Design review of a nanobody against a DUF732 domain-containing protein

The target, a DUF732 domain-containing protein from Mycobacteriaceae: MRASIPAVASVSFSLILAATASADTDDEVFLQKLANDGIREFPHPLVQEGHSICHTIDLGPSGGGYVPDVLDRMSQTFHQWLTHQQTADLVVDSVLAYCPYDRDKLNF

The starting nanobody: QVQLQESGGGLVQAGGSLRLSCAASGNTSGINFMGWYRQAPGKEREFVAGIYGDEIGYADSVKGRFTISRDNAKNTVYLQMNSLKPEDTAVYYCAAGREVFTIDYWGQGTQVTVSS

Modelled complex:
């Protein structure tokens, strides 16, 4: 006798959809900015990195968020994949997409 | 520790094809990125192609000509290189790491030489 499994879609969708739409919108803006700067590969890791950059900058200089120090560390991380200019563009694009309230910190 | 062993390099005429393999051994449970970099004489090592999770990336110079693939059962990645050009001449290095942006392990490299 075959066991039948009813297909039941039971997902609370309204909160999930709102969070997904918001994340997709900010992520789409971010990824478009990166594409304009010639950075197109590995979009999921790049989105994660953009949020991490903003989190770090939010901590302020005492937490490692002084933007020149962030740039130095990221240049060492990305030097075999990104040019120095593309690394700087990644930081700027992260701020503009995810933490625009930190924009003035880019004027160091 | 992870060991990476490349194979499949050699001499080929322009327009030809090669397939590189890289087998990973040891404790690979934390490896999320595997891919290929290359270093031509007098140049810095540069990204060629890679796989991170379900995402695949290529350098602009090889898009449409090279294809990366993975056999998870063998912990092996392959680079199919078609329409080879003299500019593709380099030592090709397998690379692996926990993240796409930070390489924890490098292979010894395999020479690819494309003659005109």

The site on the target combines two aromatic loop residues, F42 and W81, with helical surface at P43 to P45 and at T77 and F78. It also includes the acidic E41 and E49. The nanobody meets target F42 through Y52 and E55 in CDR2, V100 in CDR3 and framework F47, while its F101 reaches target F78 and W81. Framework Y37 and W106 rest against target Q80, and framework K63 forms a salt bridge with target E41.

All complexes here are modelled, and the binding outcomes drawn from them are predictions, not measurements. Residues are numbered sequentially along each chain, not by an antibody scheme. Each mutant is built on and compared with the reference, the best design so far, which at first is the starting nanobody. Mutations are always in the nanobody.

Mutant 1. G57D puts an acid in place of a CDR2 glycine that grazes target E41 and F42. What it produces is much weaker predicted binding, and the reference stays. The mutant cannot be placed reliably on the target, so its contacts are unknown. Aspartate may be repelled by target E41, or the position may have no room for a side chain.

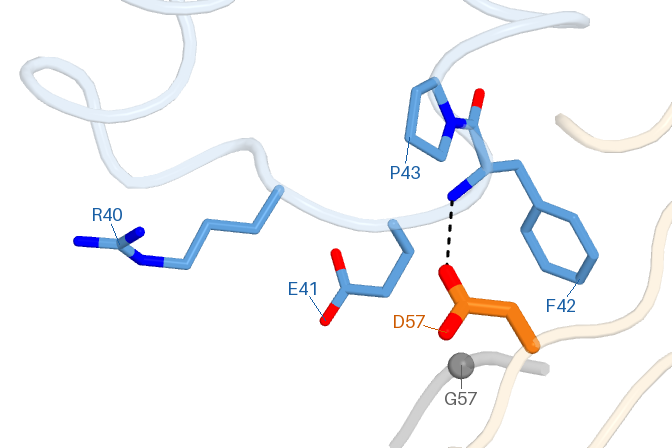
G57D near target E41 and F42, with the old residue in gray, the new side chain in orange and target residues in blue. Dashes in these pictures mark polar contacts in a single prediction; the text counts only contacts that most of the models share.

Mutant 2. F33Y in CDR1 comes with G50E and I56F in CDR2. All three original residues lightly touch target F42, and I56 also brushes target E41. On a quick pass, the set seems to hurt predicted binding badly, and it is dropped. No dependable complex emerges. A charged side chain crowded against target F42 is a plausible cause, but G50E is not tested alone.

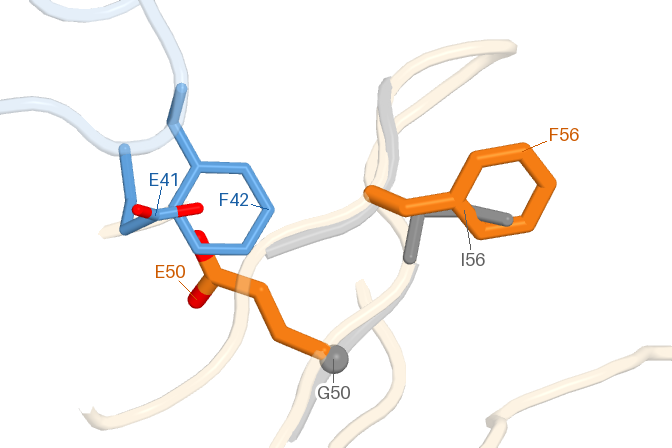
G50E and I56F beside target E41 and F42, with the mutant laid onto the reference pose.

Mutant 3. D54G, I56T and G57S all fall in CDR2, where D54 has no lasting target contact and the other two skim target E41 and F42. Predicted affinity afterward stands far below that of the reference, which is kept. The binding mode is uncertain, and such light original contacts do not explain the loss. Moving a glycine from one position to another may alter the shape of the loop.

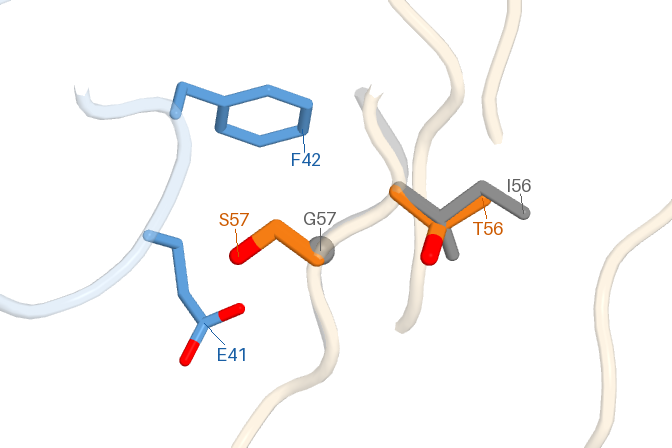
G57S and I56T near target E41 and F42, overlaid on the reference pose.

Mutant 4. F33D, Y52F and E55S change three neighbours of target F42. F33 only grazes it, Y52 lies against it and target P45, and E55 also meets target P43 and hydrogen-bonds to the backbone of target H44. What the set produces in the model is far weaker binding, so it is discarded. With no trustworthy placement, the cause is open, though serine is probably too short to keep the hydrogen bond.

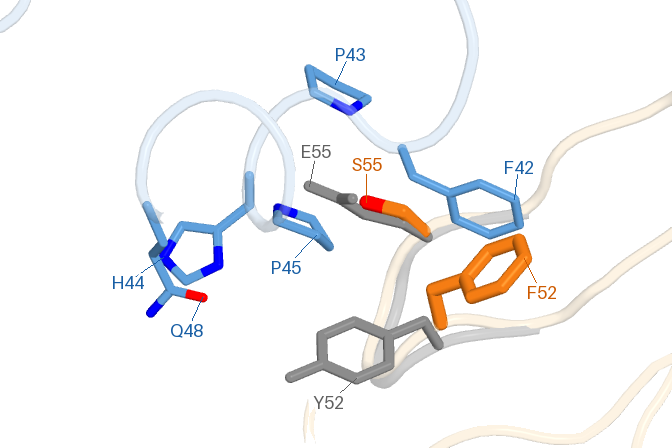
Y52F and E55S along target F42 to P45, superposed on the reference pose.

Mutant 5. G50V and G57W add bulk at two glycines close to target F42, while V100M lengthens a CDR3 residue resting on target F42 and P45. The combination seems to hurt predicted binding severely and is not kept. The model finds no settled pose, possibly because the larger side chains crowd target F42.

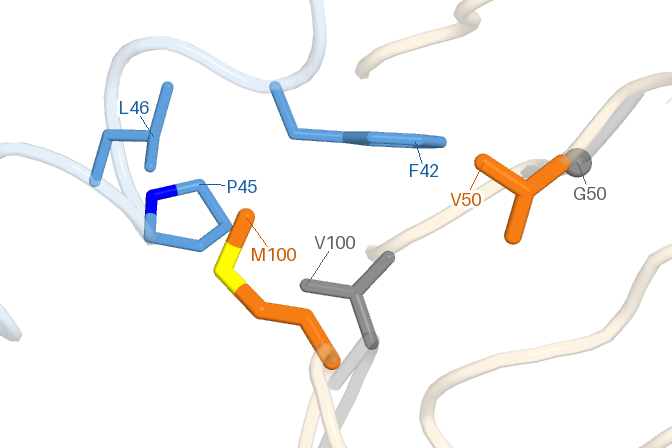
V100M and G50V with target F42, P45 and L46, shown in the reference pose.

Mutant 6. Y58H changes a CDR2 residue whose backbone hydrogen-bonds to target E41. Computed affinity stands about level with that of the reference, which stays in place. H58 makes only glancing contact with target E41. Neither the tyrosine ring nor that hydrogen bond appears to contribute much.

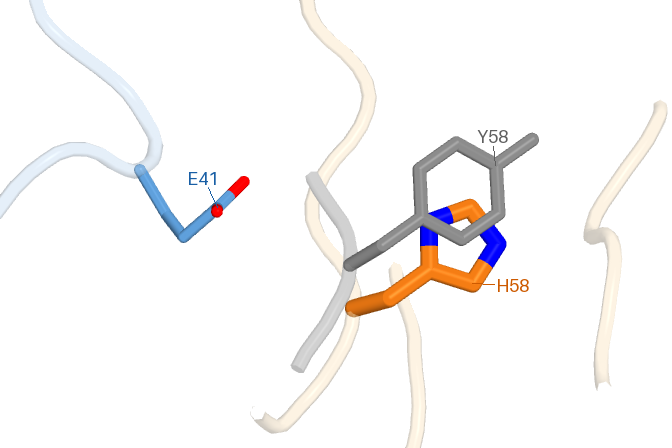
Y58H next to target E41.

Mutant 7. E55V replaces the glutamate that lies along target F42 and P43 and hydrogen-bonds to the backbone of target H44. What it produces is much weaker predicted binding, and E55 is retained. The mutant has no reliable pose, but this single mutation shows that the position matters. The likely reason is that a short, nonpolar valine cannot accept a hydrogen bond from the target backbone.

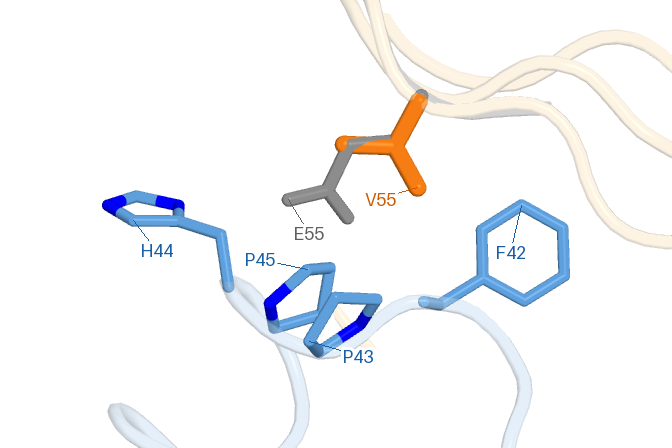
E55V beside target F42 to P45, laid onto the reference pose.

Mutant 8. F101P removes a CDR3 aromatic ring that sits against target P45, L46, F78 and W81. It seems to hurt predicted binding, and the reference is unchanged. The new contacts cannot be read with confidence. Proline presumably covers less of this hydrophobic patch, and nothing else in this version of the loop makes up the difference.

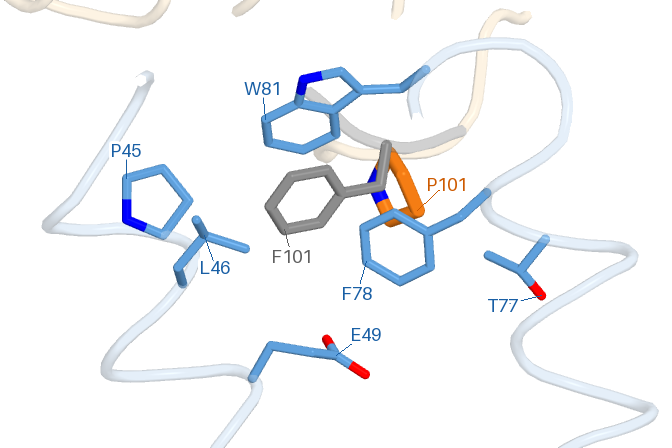
F101P among target P45, L46, F78 and W81.

Mutant 9. F101K trades the same ring for a flexible, positively charged chain. Expected affinity stands below that of the reference, so F101 stays. The placement is again uncertain. Lysine probably suits the hydrophobic patch poorly, and any attraction to nearby target E49 appears too small to compensate.

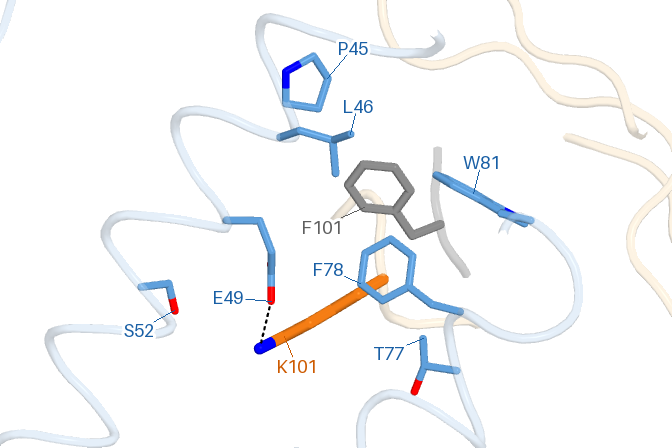
F101K with target P45, E49, F78 and W81.

Mutant 10. V100F, F101P and T102R rewrite a stretch of CDR3. Beforehand, V100 meets target F42 and P45, F101 covers target P45, L46, F78 and W81, and T102 grazes target T77. What they produce is far tighter predicted binding, and this mutant becomes the reference. F100 spans target F42, P45 and W81, P101 settles against target T77 and F78, and R102 has no steady partner. Nanobody Y52 also gains contact with target H44. Since F101P alone is unfavorable, the new ring at 100 may take over the lost ring's role, although no single mutation can be given the credit.

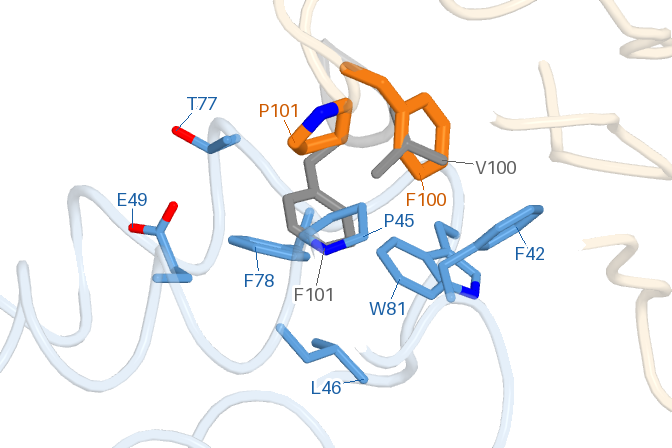
F101P and V100F with target F42, P45, T77, F78 and W81.

Mutant 11. G50L enlarges a glycine that skims target F42, and F100I removes the ring spanning target F42, P45 and W81. The pair seems to hurt predicted binding greatly and is dropped. No convincing complex forms in the model. Isoleucine may fall short of target W81, leucine may crowd target F42, or both.

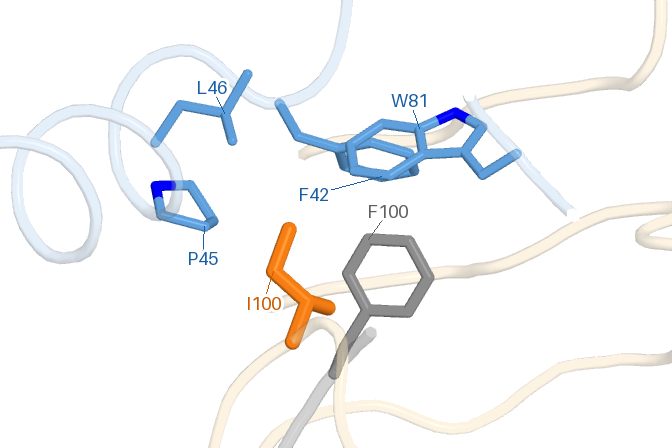
F100I facing target F42, P45, L46 and W81.

Mutant 12. T28I and G30S alter two CDR1 residues that make no sustained contact with the target. Predicted affinity stands above that of the reference, and both mutations are carried forward. Neither I28 nor S30 engages the target steadily, so the contacts do not explain the gain. An indirect effect on CDR1 shape is possible.

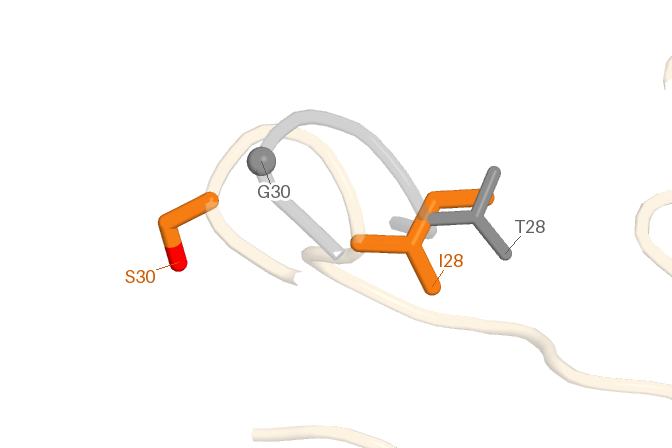
T28I and G30S, with no target residue near enough to be drawn.

Mutant 13. G50V, E55M and G57R change both CDR2 glycines near target F42 along with the glutamate, which now lies against target F42, P43 and H44 and keeps its hydrogen bond. What they produce is far weaker computed binding, and the reference holds. The pose is unresolved. Methionine is a poor substitute for a hydrogen-bonding carboxylate, which fits the E55V result, but either glycine replacement could also contribute.

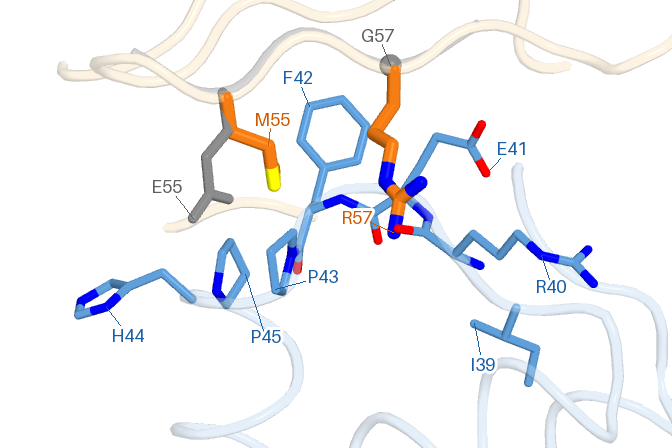
E55M and G57R along target I39 to P45, overlaid on the reference pose.

Mutant 14. I51V trims a CDR2 residue in faint contact with target F42, and E55K reverses the charge of the residue bonded to the backbone of target H44. On a quick pass, the pair seems very harmful to predicted binding, and it is not kept. There is no dependable pose to inspect. E55K is the likelier cause, since the lysine side chain cannot accept that hydrogen bond, though I51V is not tested separately.

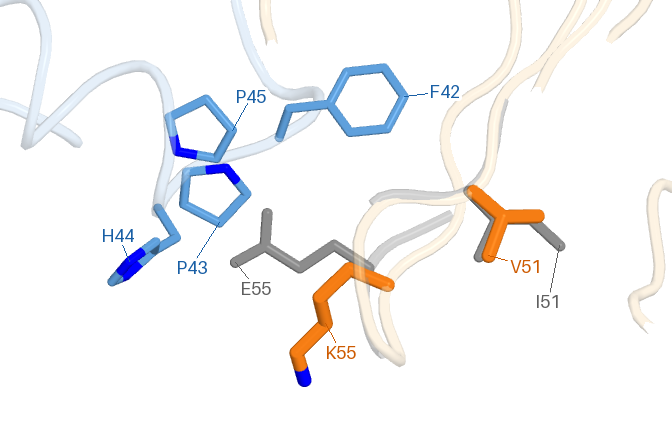
E55K and I51V near target F42 to P45, placed in the reference pose.

Mutant 15. Y52D puts a short acid in place of the CDR2 tyrosine lying against target F42, H44 and P45. Modelled affinity stands above that of the reference, and this mutant takes its place. D52 keeps only the contact with target F42, so the gain comes with less contact at this position and has no clear explanation. A smaller residue may let the neighbouring loops settle better around target F42.

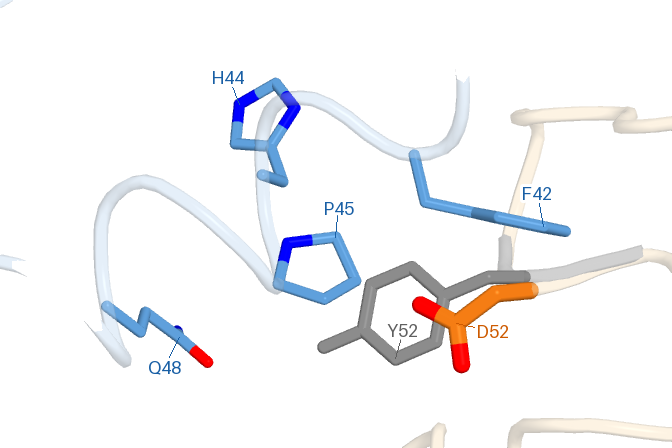
Y52D beside target F42, H44, P45 and Q48.

Mutant 16. F100V and R102T restore two starting residues. In the current reference, F100 rests on target F42 and W81, while R102 now touches target T77 and forms a salt bridge with target E49. What the reversal produces is much weaker predicted binding, and it is discarded. The mutant cannot be positioned with confidence. As in mutant 8, P101 fares poorly between valine and threonine, which suggests that it needs F100, R102 or both.

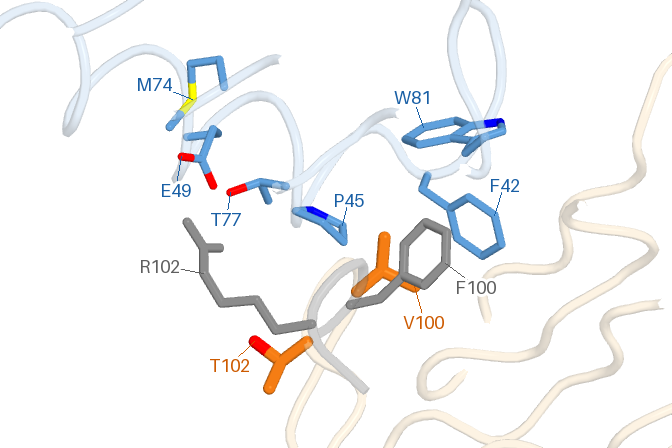
F100V and R102T with target F42, E49, T77 and W81, superposed on the reference pose.

Mutant 17. D52Y restores tyrosine where aspartate meets target F42, while I56T and G57N change residues that brush target E41 and F42. The set seems to hurt predicted binding sharply, and the reference stays. No firm pose is found. Undoing Y52D probably costs something, and the result also fits the poor showing of every mutant that replaces G57.

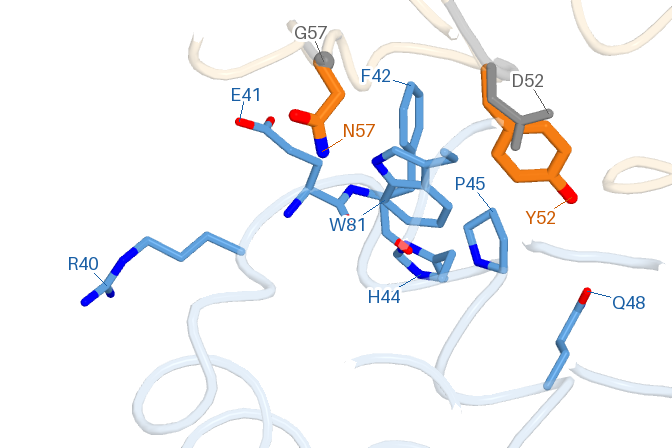
D52Y and G57N near target E41, F42, H44 and P45, laid onto the reference pose.

Mutant 18. G50R and G57L put large side chains on the glycines bordering target F42, and F100L replaces the ring against target F42 and W81. Predicted affinity stands far below that of the reference, which is retained. The new contacts are unknown because the placement is unreliable. Crowding in CDR2 and the loss of aromatic contact in CDR3 are both plausible and cannot be separated.

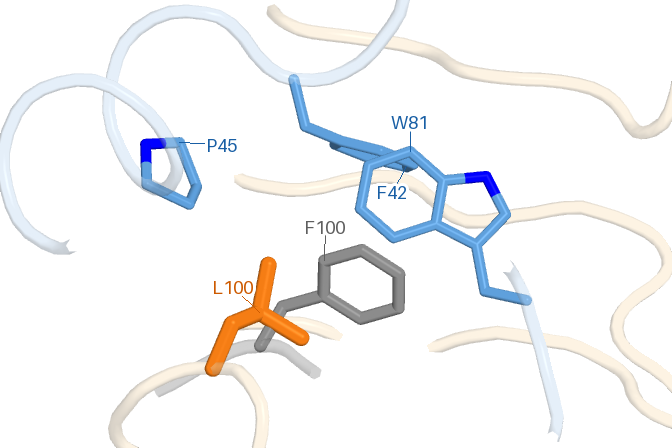
F100L with target F42, P45 and W81, shown in the reference pose.

The best design overall is mutant 15, which carries T28I, G30S, Y52D, V100F, F101P and T102R. It is predicted to bind far better than the starting nanobody, and its interface is modelled with confidence.

Its sequence: QVQLQESGGGLVQAGGSLRLSCAASGNISSINFMGWYRQAPGKEREFVAGIDGDEIGYADSVKGRFTISRDNAKNTVYLQMNSLKPEDTAVYYCAAGREFPRIDYWGQGTQVTVSS

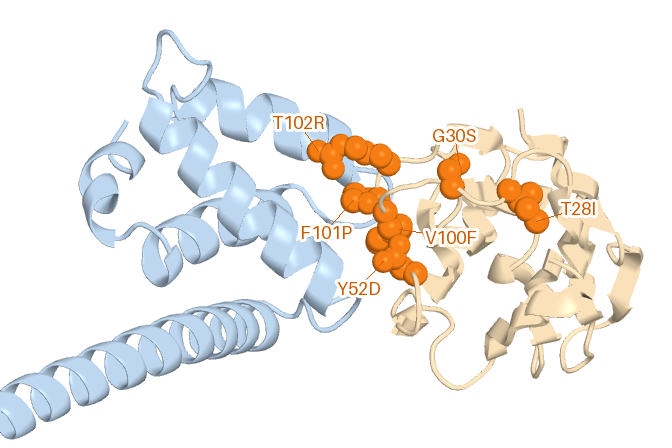
The whole final complex, with the target in pale blue, the nanobody in pale orange and the side chains that differ from the start as orange spheres.

The predictions favor a binder that surrounds target F42 and reaches across to target W81. Nanobody F47 and F100 lay aromatic rings against both, while F33, D52 and E55 complete the setting for target F42. Glutamate is favored at position 55, probably for its hydrogen bond to the backbone of target H44, and aspartate does better than tyrosine at 52. Both preferences are supported by single mutations.

In CDR3, the predictions favor F100, P101 and R102 as a unit: an aromatic ring for target F42 and W81, a compact residue for target T77 and F78, and a positive charge within reach of target E49. The framework adds Y37 against target Q80, a backbone hydrogen bond from F47 to that same residue, and K63 paired with target E41, although no mutant tests these. I28 and S30 are favored together, without an evident contact.

The predictions disfavor replacing E55, and they disfavor proline or lysine at 101 in the otherwise unchanged CDR3. Nanobody positions 50 and 57 are best left as glycine, since every mutant that adds a side chain at either is predicted to bind far more weakly, though only G57D shows this in isolation.